# Mutating a minibinder against an ANTAR domain-containing protein

The target is an ANTAR domain-containing protein from the Terrabacteria group.

Target sequence: MATELRPDLVVMDVKMPKMDGISAAEKLHHGRIAPVLLLTAFSQKELVERASEAGVVAYIVKPFTPADLLPAVEIALSRGAELRALEAEVADMSERFETRKIVDIAKGILNEKMGLTEPEAFRWIQKASMDRRLTMKDVALTIIDQLGAKQS

Starting binder sequence: SARERIAEIAREALGARAVWFNSRDGNPIVLVFPDGDEDSREIAREVAAALSERYGAVFDTEDSPYLYRRAN

This is the structural model for those sequences.
Amino acid sequence: MATELRPDLVVMDVKMPKMDGISAAEKLHHGRIAPVLLLTAFSQKELVERASEAGVVAYIVKPFTPADLLPAVEIALSRGAELRALEAEVADMSERFETRKIVDIAKGILNEKMGLTEPEAFRWIQKASMDRRLTMKDVALTIIDQLGAKQS
Amino acid sequence: SARERIAEIAREALGARAVWFNSRDGNPIVLVFPDGDEDSREIAREVAAALSERYGAVFDTEDSPYLYRRAN
């Protein structure tokens, strides 16, 4: 099993050289490693804009109490989960769009090489997918590779 | 190796140690604080105590330059 555990949240102090914590948060967000909550001594408009662009889900200005901290952590956990769900939805939609494009190409090849109409080509790919226990995309890629590459 | 990437970023950017603890029902919450002054250590202890109380986790504060997580 190669599934990596990923933190639900990283709570990060930016007390070290200014803006280094925001840069670290950006690296964590860009790599899709974890959502970040920053602890900062400053609350300027520029800092807030940079933190938002870096993918920080929340920040808390020091000094704070547990009464301040805990609700902020709960909100940050919720925002992080929502972000991960949205990212998964976007990835799924991108994969579905790419699959549609590849299947459309394969249908064109089936029309050219086998004389199938578009509905017939779609059903052909669908049936092959079911029979061979492959995705529609995998069947379409096979058609492209085996039937489409010979015309140059 | 998300843990390794977090540890590397914490060392590189902050000169810090990450401290793990388990959340109540999920993946851990990671704390990243600079090493080297008492104010930062006190804030880290306060955050760890509050989160440990709220989420029922033992906060691991061992002196290590890498991320680690309590097993239980």

All structures and outcomes here are computational predictions, and none comes from an experiment.

## Trial 1: Arg24Leu + Val47Gly

Q: What does Arg24Leu + Val47Gly do to the starting binder?

A: Predicted binding is greatly reduced, so the starting binder remains the template, the best design so far. The mutant cannot be placed reliably on the target. Binder Val47, in helix 2, normally rests on target Phe64 and Leu69, while loop residue Arg24 has no stable partner. Glycine probably costs both packing and helix stability, though the mutations are not tested separately.

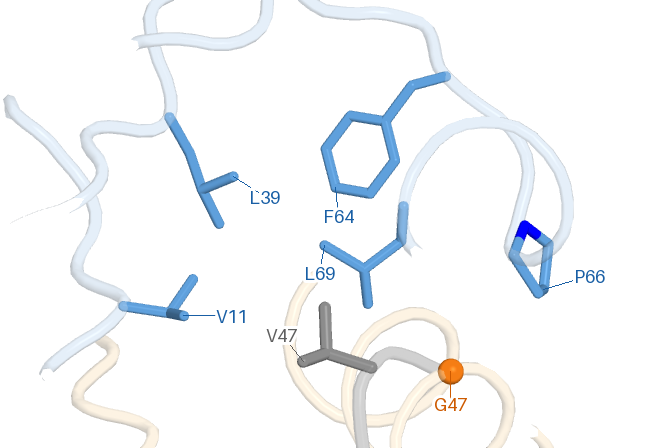
Val47Gly near target Phe64, Pro66 and Leu69, with the old side chain gray, the new one orange and target residues blue. Each close-up shows one of several predicted models, with close polar atoms joined by dashes; the discussion ignores those that don't recur across predictions.

## Trial 2: Ala13Glu + Ala50Lys

Q: How does Ala13Glu + Ala50Lys fare?

A: It is expected to hurt, and the template stays. In helix 1, Glu13 gains only a faint touch on target Lys18 and Met19. In helix 2, Lys50 packs more fully than alanine against target Pro66 and Leu70. However, binder Trp20 leaves target Pro7 and binder Leu51 leaves target Val73, suggesting that the longer side chains disturb the fit.

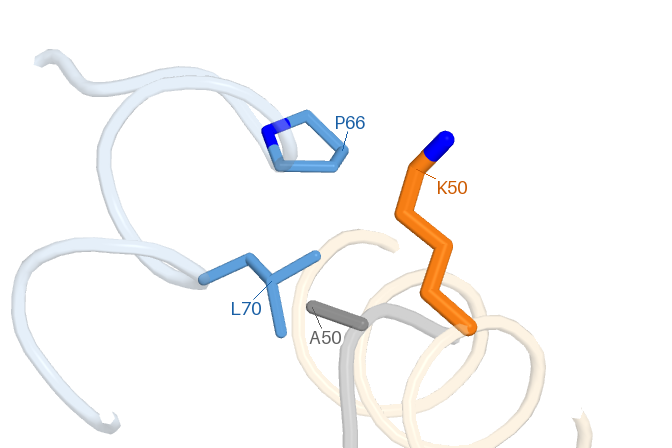
Ala50Lys by target Pro66 and Leu70, with the old binder overlaid on the new pose.

## Trial 3: Ile6Asn + Glu12Val

Q: What follows from Ile6Asn + Glu12Val, both in helix 1?

A: Predicted binding is essentially unchanged, and neither mutation is kept. Position 6 trades packing on target Pro7 for hydrogen bonds to the backbone of target Ala2 and Thr3. Val12 finds target Ala24, Lys27 and Leu28, where glutamate has no lasting contact. The gains and losses appear to balance.

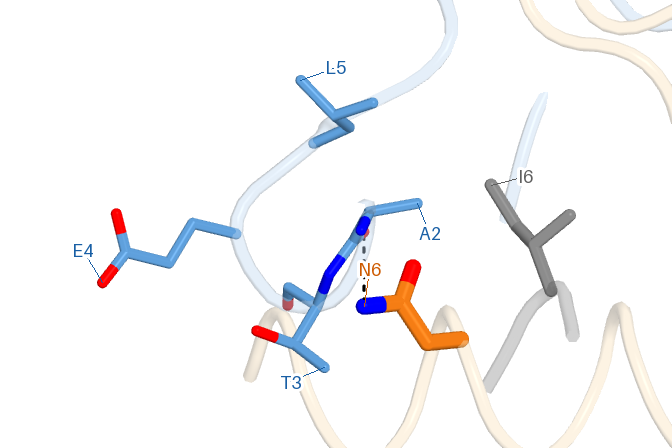
Ile6Asn beside target Ala2 and Thr3, with the old binder overlaid on the new pose.

## Trial 4: Arg24Glu + Ser40Glu

Q: What is the effect of Arg24Glu + Ser40Glu?

A: Predicted binding is sharply reduced, and the pair is discarded. No dependable complex emerges. In the template, Ser40 of helix 2 grazes target Asp13, so a larger, acidic side chain might be repelled there. The charge reversal at binder position 24 could also contribute.

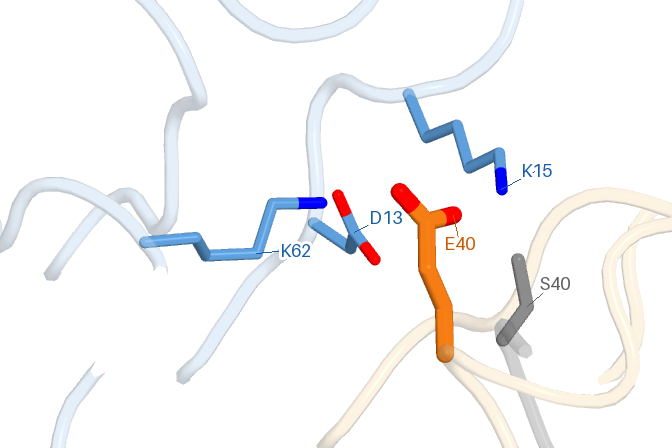
Ser40Glu, overlaid on the earlier pose, near target Asp13, Lys15 and Lys62.

## Trial 5: Ala13Asp + Val32Ile

Q: How does the template respond to Ala13Asp + Val32Ile?

A: Predicted binding is improved, and this becomes the template. Unlike the unengaged alanine, Asp13 forms a salt bridge with target Lys27 and meets target Met19 through packing and a backbone hydrogen bond. In strand 2, Ile32 keeps valine's backbone bond to target Val11, while its extra carbon extends the packing from target Met12 to Val10 and Met16. Either mutation, or both, could supply the gain.

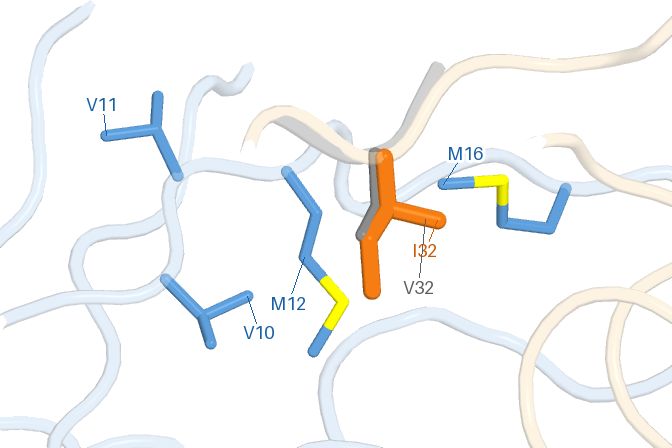
Val32Ile among target Val10, Val11, Met12 and Met16.

## Trial 6: Glu46Met + Glu53Arg

Q: What comes of Glu46Met + Glu53Arg in helix 2?

A: The pair leaves predicted binding about the same and is not adopted. Met46 reaches target Phe64 and Pro66, a nonpolar patch that glutamate does not engage, but binder Ile43 loses its hold on that phenylalanine. Position 53 has no steady partner before or after.

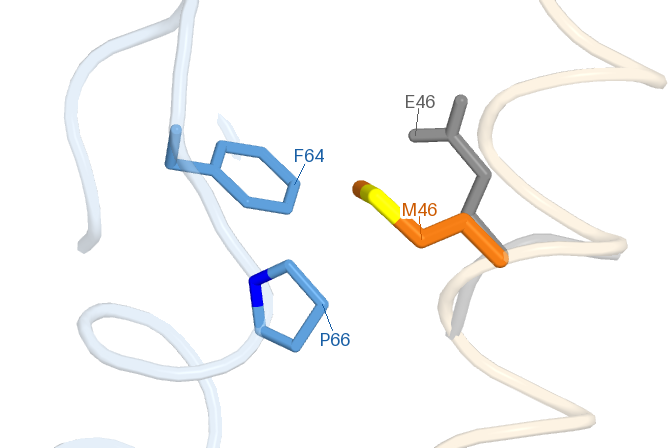
Glu46Met beside target Phe64 and Pro66.

## Trial 7: Arg3Asn + Leu31Thr

Q: Where does Arg3Asn + Leu31Thr lead?

A: It is expected to hurt badly, so the template stands. Thr31 makes backbone hydrogen bonds with target Leu9 and Val11 but lacks leucine's packing on Val11. A small polar side chain may cover this hydrophobic strand poorly. In helix 1, Asn3 only brushes target Pro7, and binder Ala2 loses target Arg6.

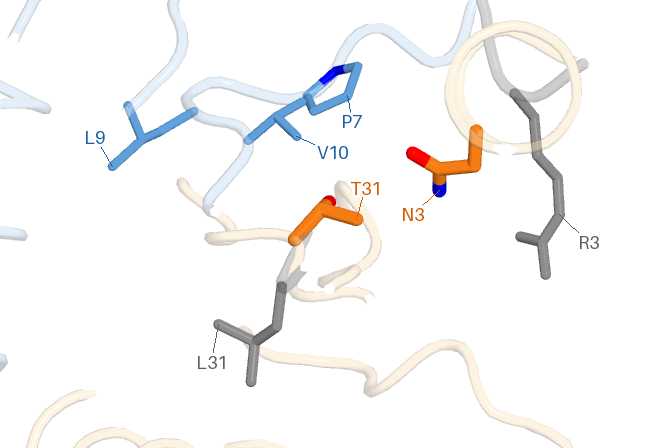
Leu31Thr and Arg3Asn near target Pro7, Leu9 and Val10, with the old binder overlaid on the new pose.

## Trial 8: Ile6Val + Ala50Arg

Q: What happens with Ile6Val + Ala50Arg?

A: Predicted binding is much reduced, and both are dropped. The shorter Val6 gives up isoleucine's contacts with target Pro7 and Ile33, and binder Asp13 loses its backbone bond to target Met19. Arg50 spreads beyond target Leu70 to Pro66 and Leu69, but a loosened helix 1 or a charge on this nonpolar surface may outweigh that.

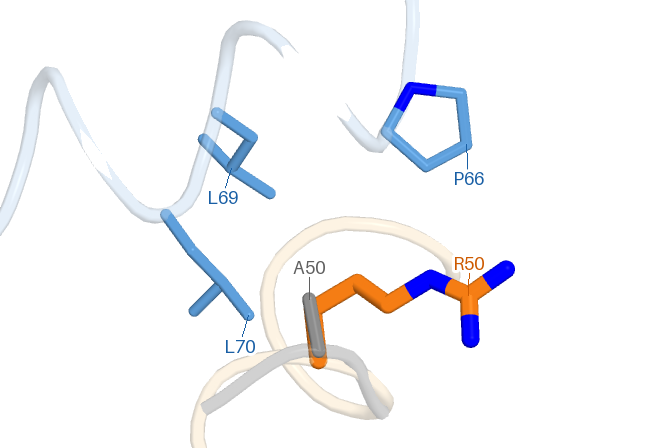
Ala50Arg against target Pro66, Leu69 and Leu70.

## Trial 9: Ala16Gly + Asn27Arg

Q: How does Ala16Gly + Asn27Arg compare with the template?

A: Predicted binding is about level, so the template is retained. Loop residue Arg27 packs more closely than asparagine on target Asp8 and forms a salt bridge with target Glu74. In strand 1, Gly16 skims target Met16 as alanine does. Binder Asp13 loses its backbone bond to target Met19, perhaps offsetting the new charge pair.

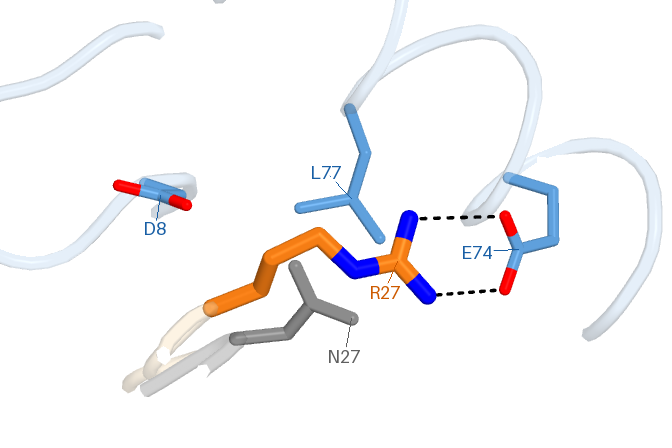
Asn27Arg with target Asp8, Glu74 and Leu77.

## Trial 10: Glu4Pro + Phe33Leu

Q: What does Glu4Pro + Phe33Leu bring?

A: Predicted binding is reduced, and neither carries forward. Binder position 4 stays off the interface, and position 33 in strand 2 keeps its glancing contact with target Met16. The cost may be indirect, since proline can distort helix 1. Elsewhere, binder Asp13 loses its backbone bond and binder Ile43 leaves target Phe64.

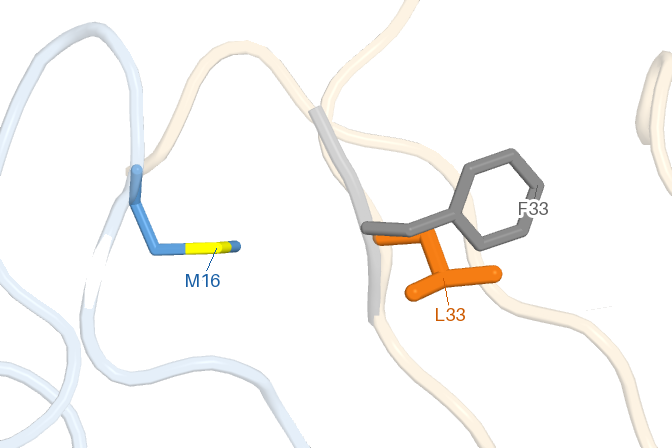
Phe33Leu next to target Met16.

## Trial 11: Ser1Asp + Arg5Asn

Q: What results from Ser1Asp + Arg5Asn at the binder's N-terminal end?

A: These mutations are expected to hurt and are set aside. Asp1 loses serine's light touch on target Glu4, and Asn5 lacks arginine's packing on target Ile33. Binder Ala2 and Ile6 also shed contacts, suggesting that the start of helix 1 is less well seated.

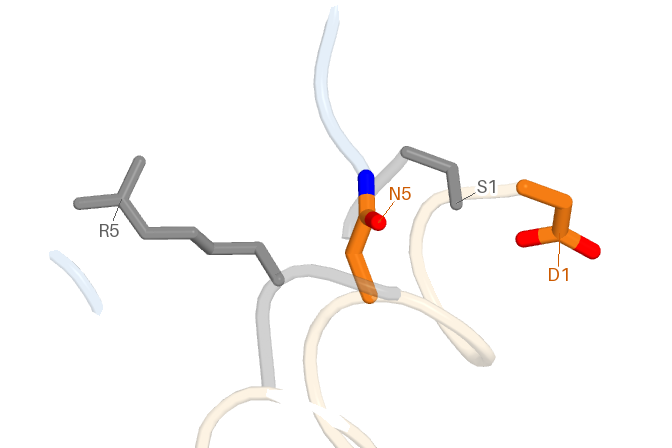
Arg5Asn and Ser1Asp, with the old binder overlaid on the new pose and no target residue near enough to draw.

## Trial 12: Leu31Gln + Pro34Asp

Q: How does strand 2 take Leu31Gln + Pro34Asp?

A: Predicted binding falls steeply, and the template stays. The mutant has no trustworthy bound position. In the template, Leu31 covers target Val11 and Pro34 lies against target Met16 and Pro17. Polar replacements probably suit these hydrophobic partners poorly.

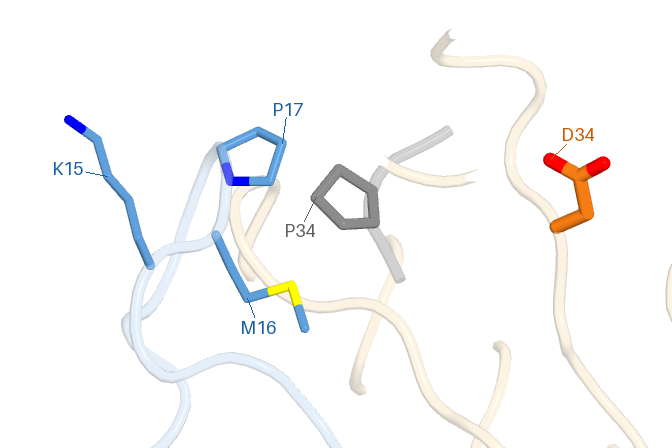
Pro34Asp, overlaid on the earlier pose, near target Lys15, Met16 and Pro17.

## Trial 13: Leu31Ile + Glu46Met

Q: What is the outcome of Leu31Ile + Glu46Met?

A: The pair is expected to help, and both join the template. Met46 again settles on target Phe64 and Pro66. Ile31 touches target Val11 less than leucine does, but its beta-branched shape favors strands and may steady strand 2. Because Glu46Met brings no net gain alongside Glu53Arg, methionine cannot simply take the credit.

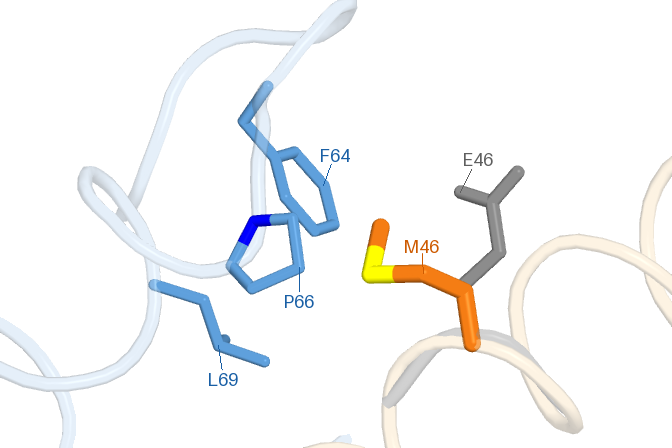
Glu46Met by target Phe64, Pro66 and Leu69.

## Trial 14: Asp13Ala + Ile32Val

Q: What happens when Asp13Ala + Ile32Val restores two starting residues?

A: Predicted binding is reduced, so Asp13 and Ile32 remain. Ala13 still packs against target Met19 but loses the backbone bond to it and the salt bridge to target Lys27. Val32 no longer reaches target Val10. This supports the pair's value without separating their contributions.

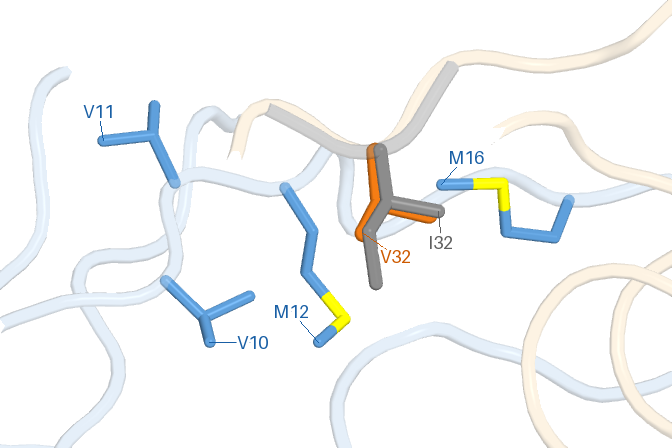
Ile32Val among target Val10, Val11, Met12 and Met16.

## Trial 15: Ala16Asp + Leu51Pro

Q: How does Ala16Asp + Leu51Pro turn out?

A: A large loss of binding is predicted, and the pair is discarded. The binder finds no reliable placement. Its Leu51 normally packs against target Val73, and proline probably disrupts both that contact and helix 2. Asp16 would also put a charge near nonpolar target Met16.

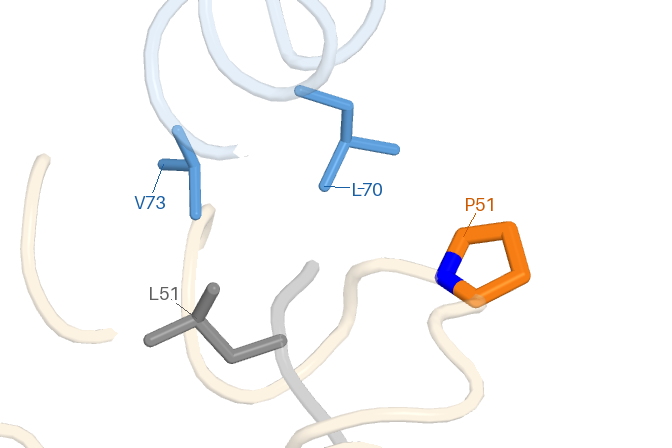
Leu51Pro, overlaid on the earlier pose, by target Leu70 and Val73.

## Trial 16: Leu14Tyr + Phe33Tyr

Q: What does Leu14Tyr + Phe33Tyr do?

A: It reduces predicted binding and is not kept. In helix 1, Leu14 nestles among target Met16, Met19 and Ala24, with a backbone bond to target Lys18. Tyr14 merely grazes that lysine, suggesting it is too bulky for the site, and binder Glu12 and Asp13 lose hydrogen bonds too. Position 33 shifts its faint contact from target Met16 to target Asp13.

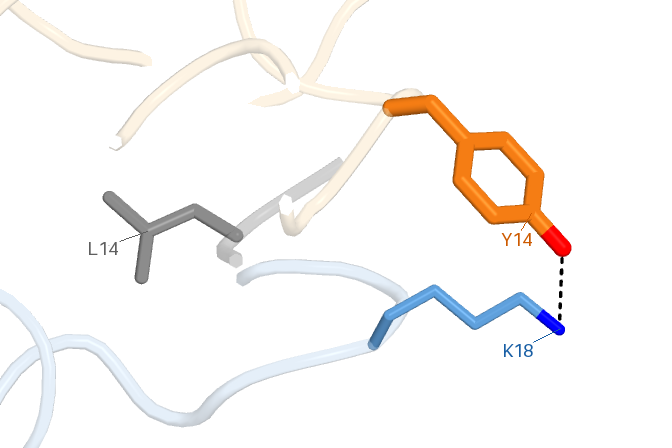
Leu14Tyr near target Lys18, with the old binder overlaid on the new pose.

## Trial 17: Gly15Asp + Ala50Ile

Q: What follows from Gly15Asp + Ala50Ile?

A: Predicted binding is roughly unchanged, and the template holds. Loop residue Asp15 firms up glycine's slight contact with target Pro17 and Lys18, while Ile50 extends from target Leu70 to Pro66 and Leu69. Binder Leu14 loses its backbone bond to target Lys18, which may cancel the added packing.

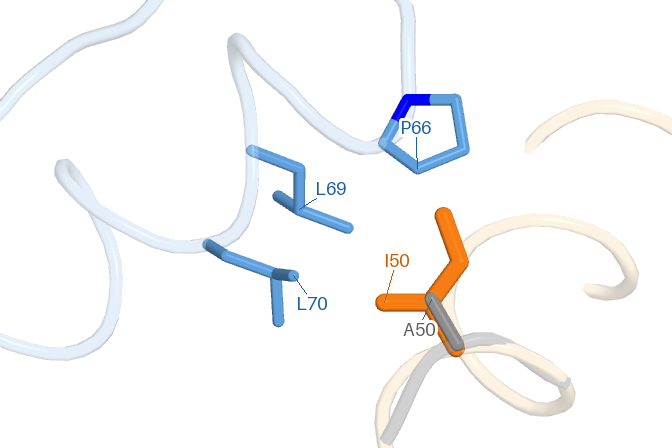
Ala50Ile against target Pro66, Leu69 and Leu70.

## Trial 18: Phe33Lys + Ala50Phe

Q: How does Phe33Lys + Ala50Phe fare?

A: It is expected to hurt severely, and neither is kept. Lys33 loses the light contact with target Met16. Phe50 reaches target Val73 as well as Leu70, but binder Val47, Leu51 and Arg54 lose their packing on target Phe64, Val73 and Leu70, respectively. The ring may wedge helix 2 away, though lysine could also unsettle the binder's fold.

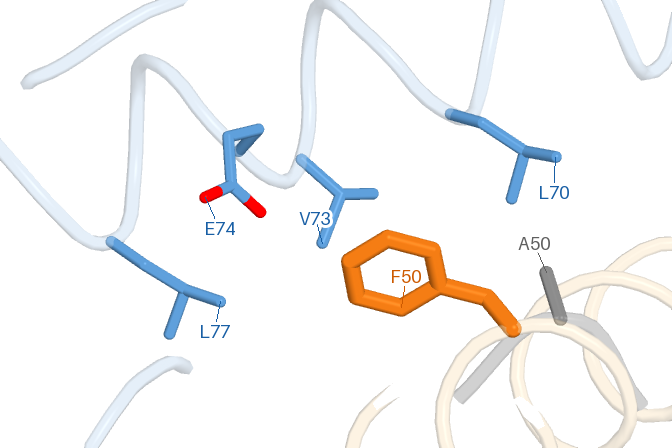
Ala50Phe near target Leu70, Val73, Glu74 and Leu77, with the old binder overlaid on the new pose.

## Ala13Asp + Leu31Ile + Val32Ile + Glu46Met

The best design is the template from trial 13. With these four mutations, its predicted binding is greatly improved over the start, and its interface is modelled with confidence.

Final binder sequence: SARERIAEIAREDLGARAVWFNSRDGNPIVIIFPDGDEDSREIARMVAAALSERYGAVFDTEDSPYLYRRAN

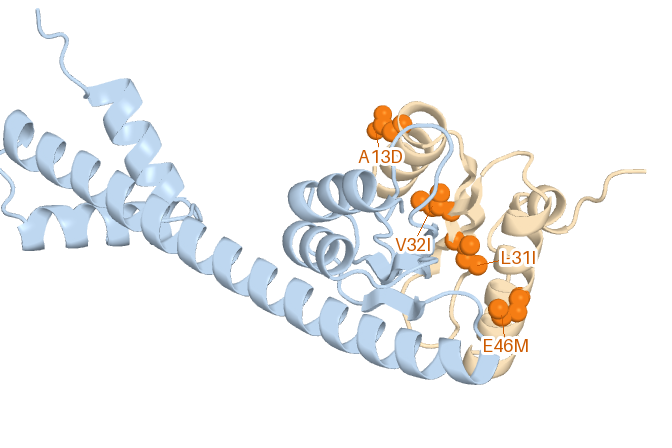
The final complex, with the target pale blue, the binder pale orange and side chains that differ from the start as orange spheres.

## What this target wants from a binder

The predictions favor a hydrophobic binder strand whose backbone pairs with target Leu9 and Val11. Binder Val30 and Ile32 make those bonds, with isoleucine at 31 between them and Pro34 against target Met16 and Pro17.

In helix 1, they favor Arg5 and Ile6 reaching target Ile33, leucine at 14 between target Met16 and Met19, and aspartate at 13 facing target Lys27. In helix 2, nonpolar Met46, Val47 and Leu51 cover the target surface from Phe64 to Val73, while binder Arg54 and Tyr55 make polar contacts with target Glu74. Alanine suffices at binder position 50, and isoleucine appears tolerated.

Since mutations come in pairs, the cautions are inferences. The predictions disfavor glycine or proline within the binder's helices, polar residues at 31 and 34, glutamate at 40, tyrosine at 14, and lysine, arginine or phenylalanine at 50. They tend to reward new contacts when the existing packing and backbone bonds largely survive.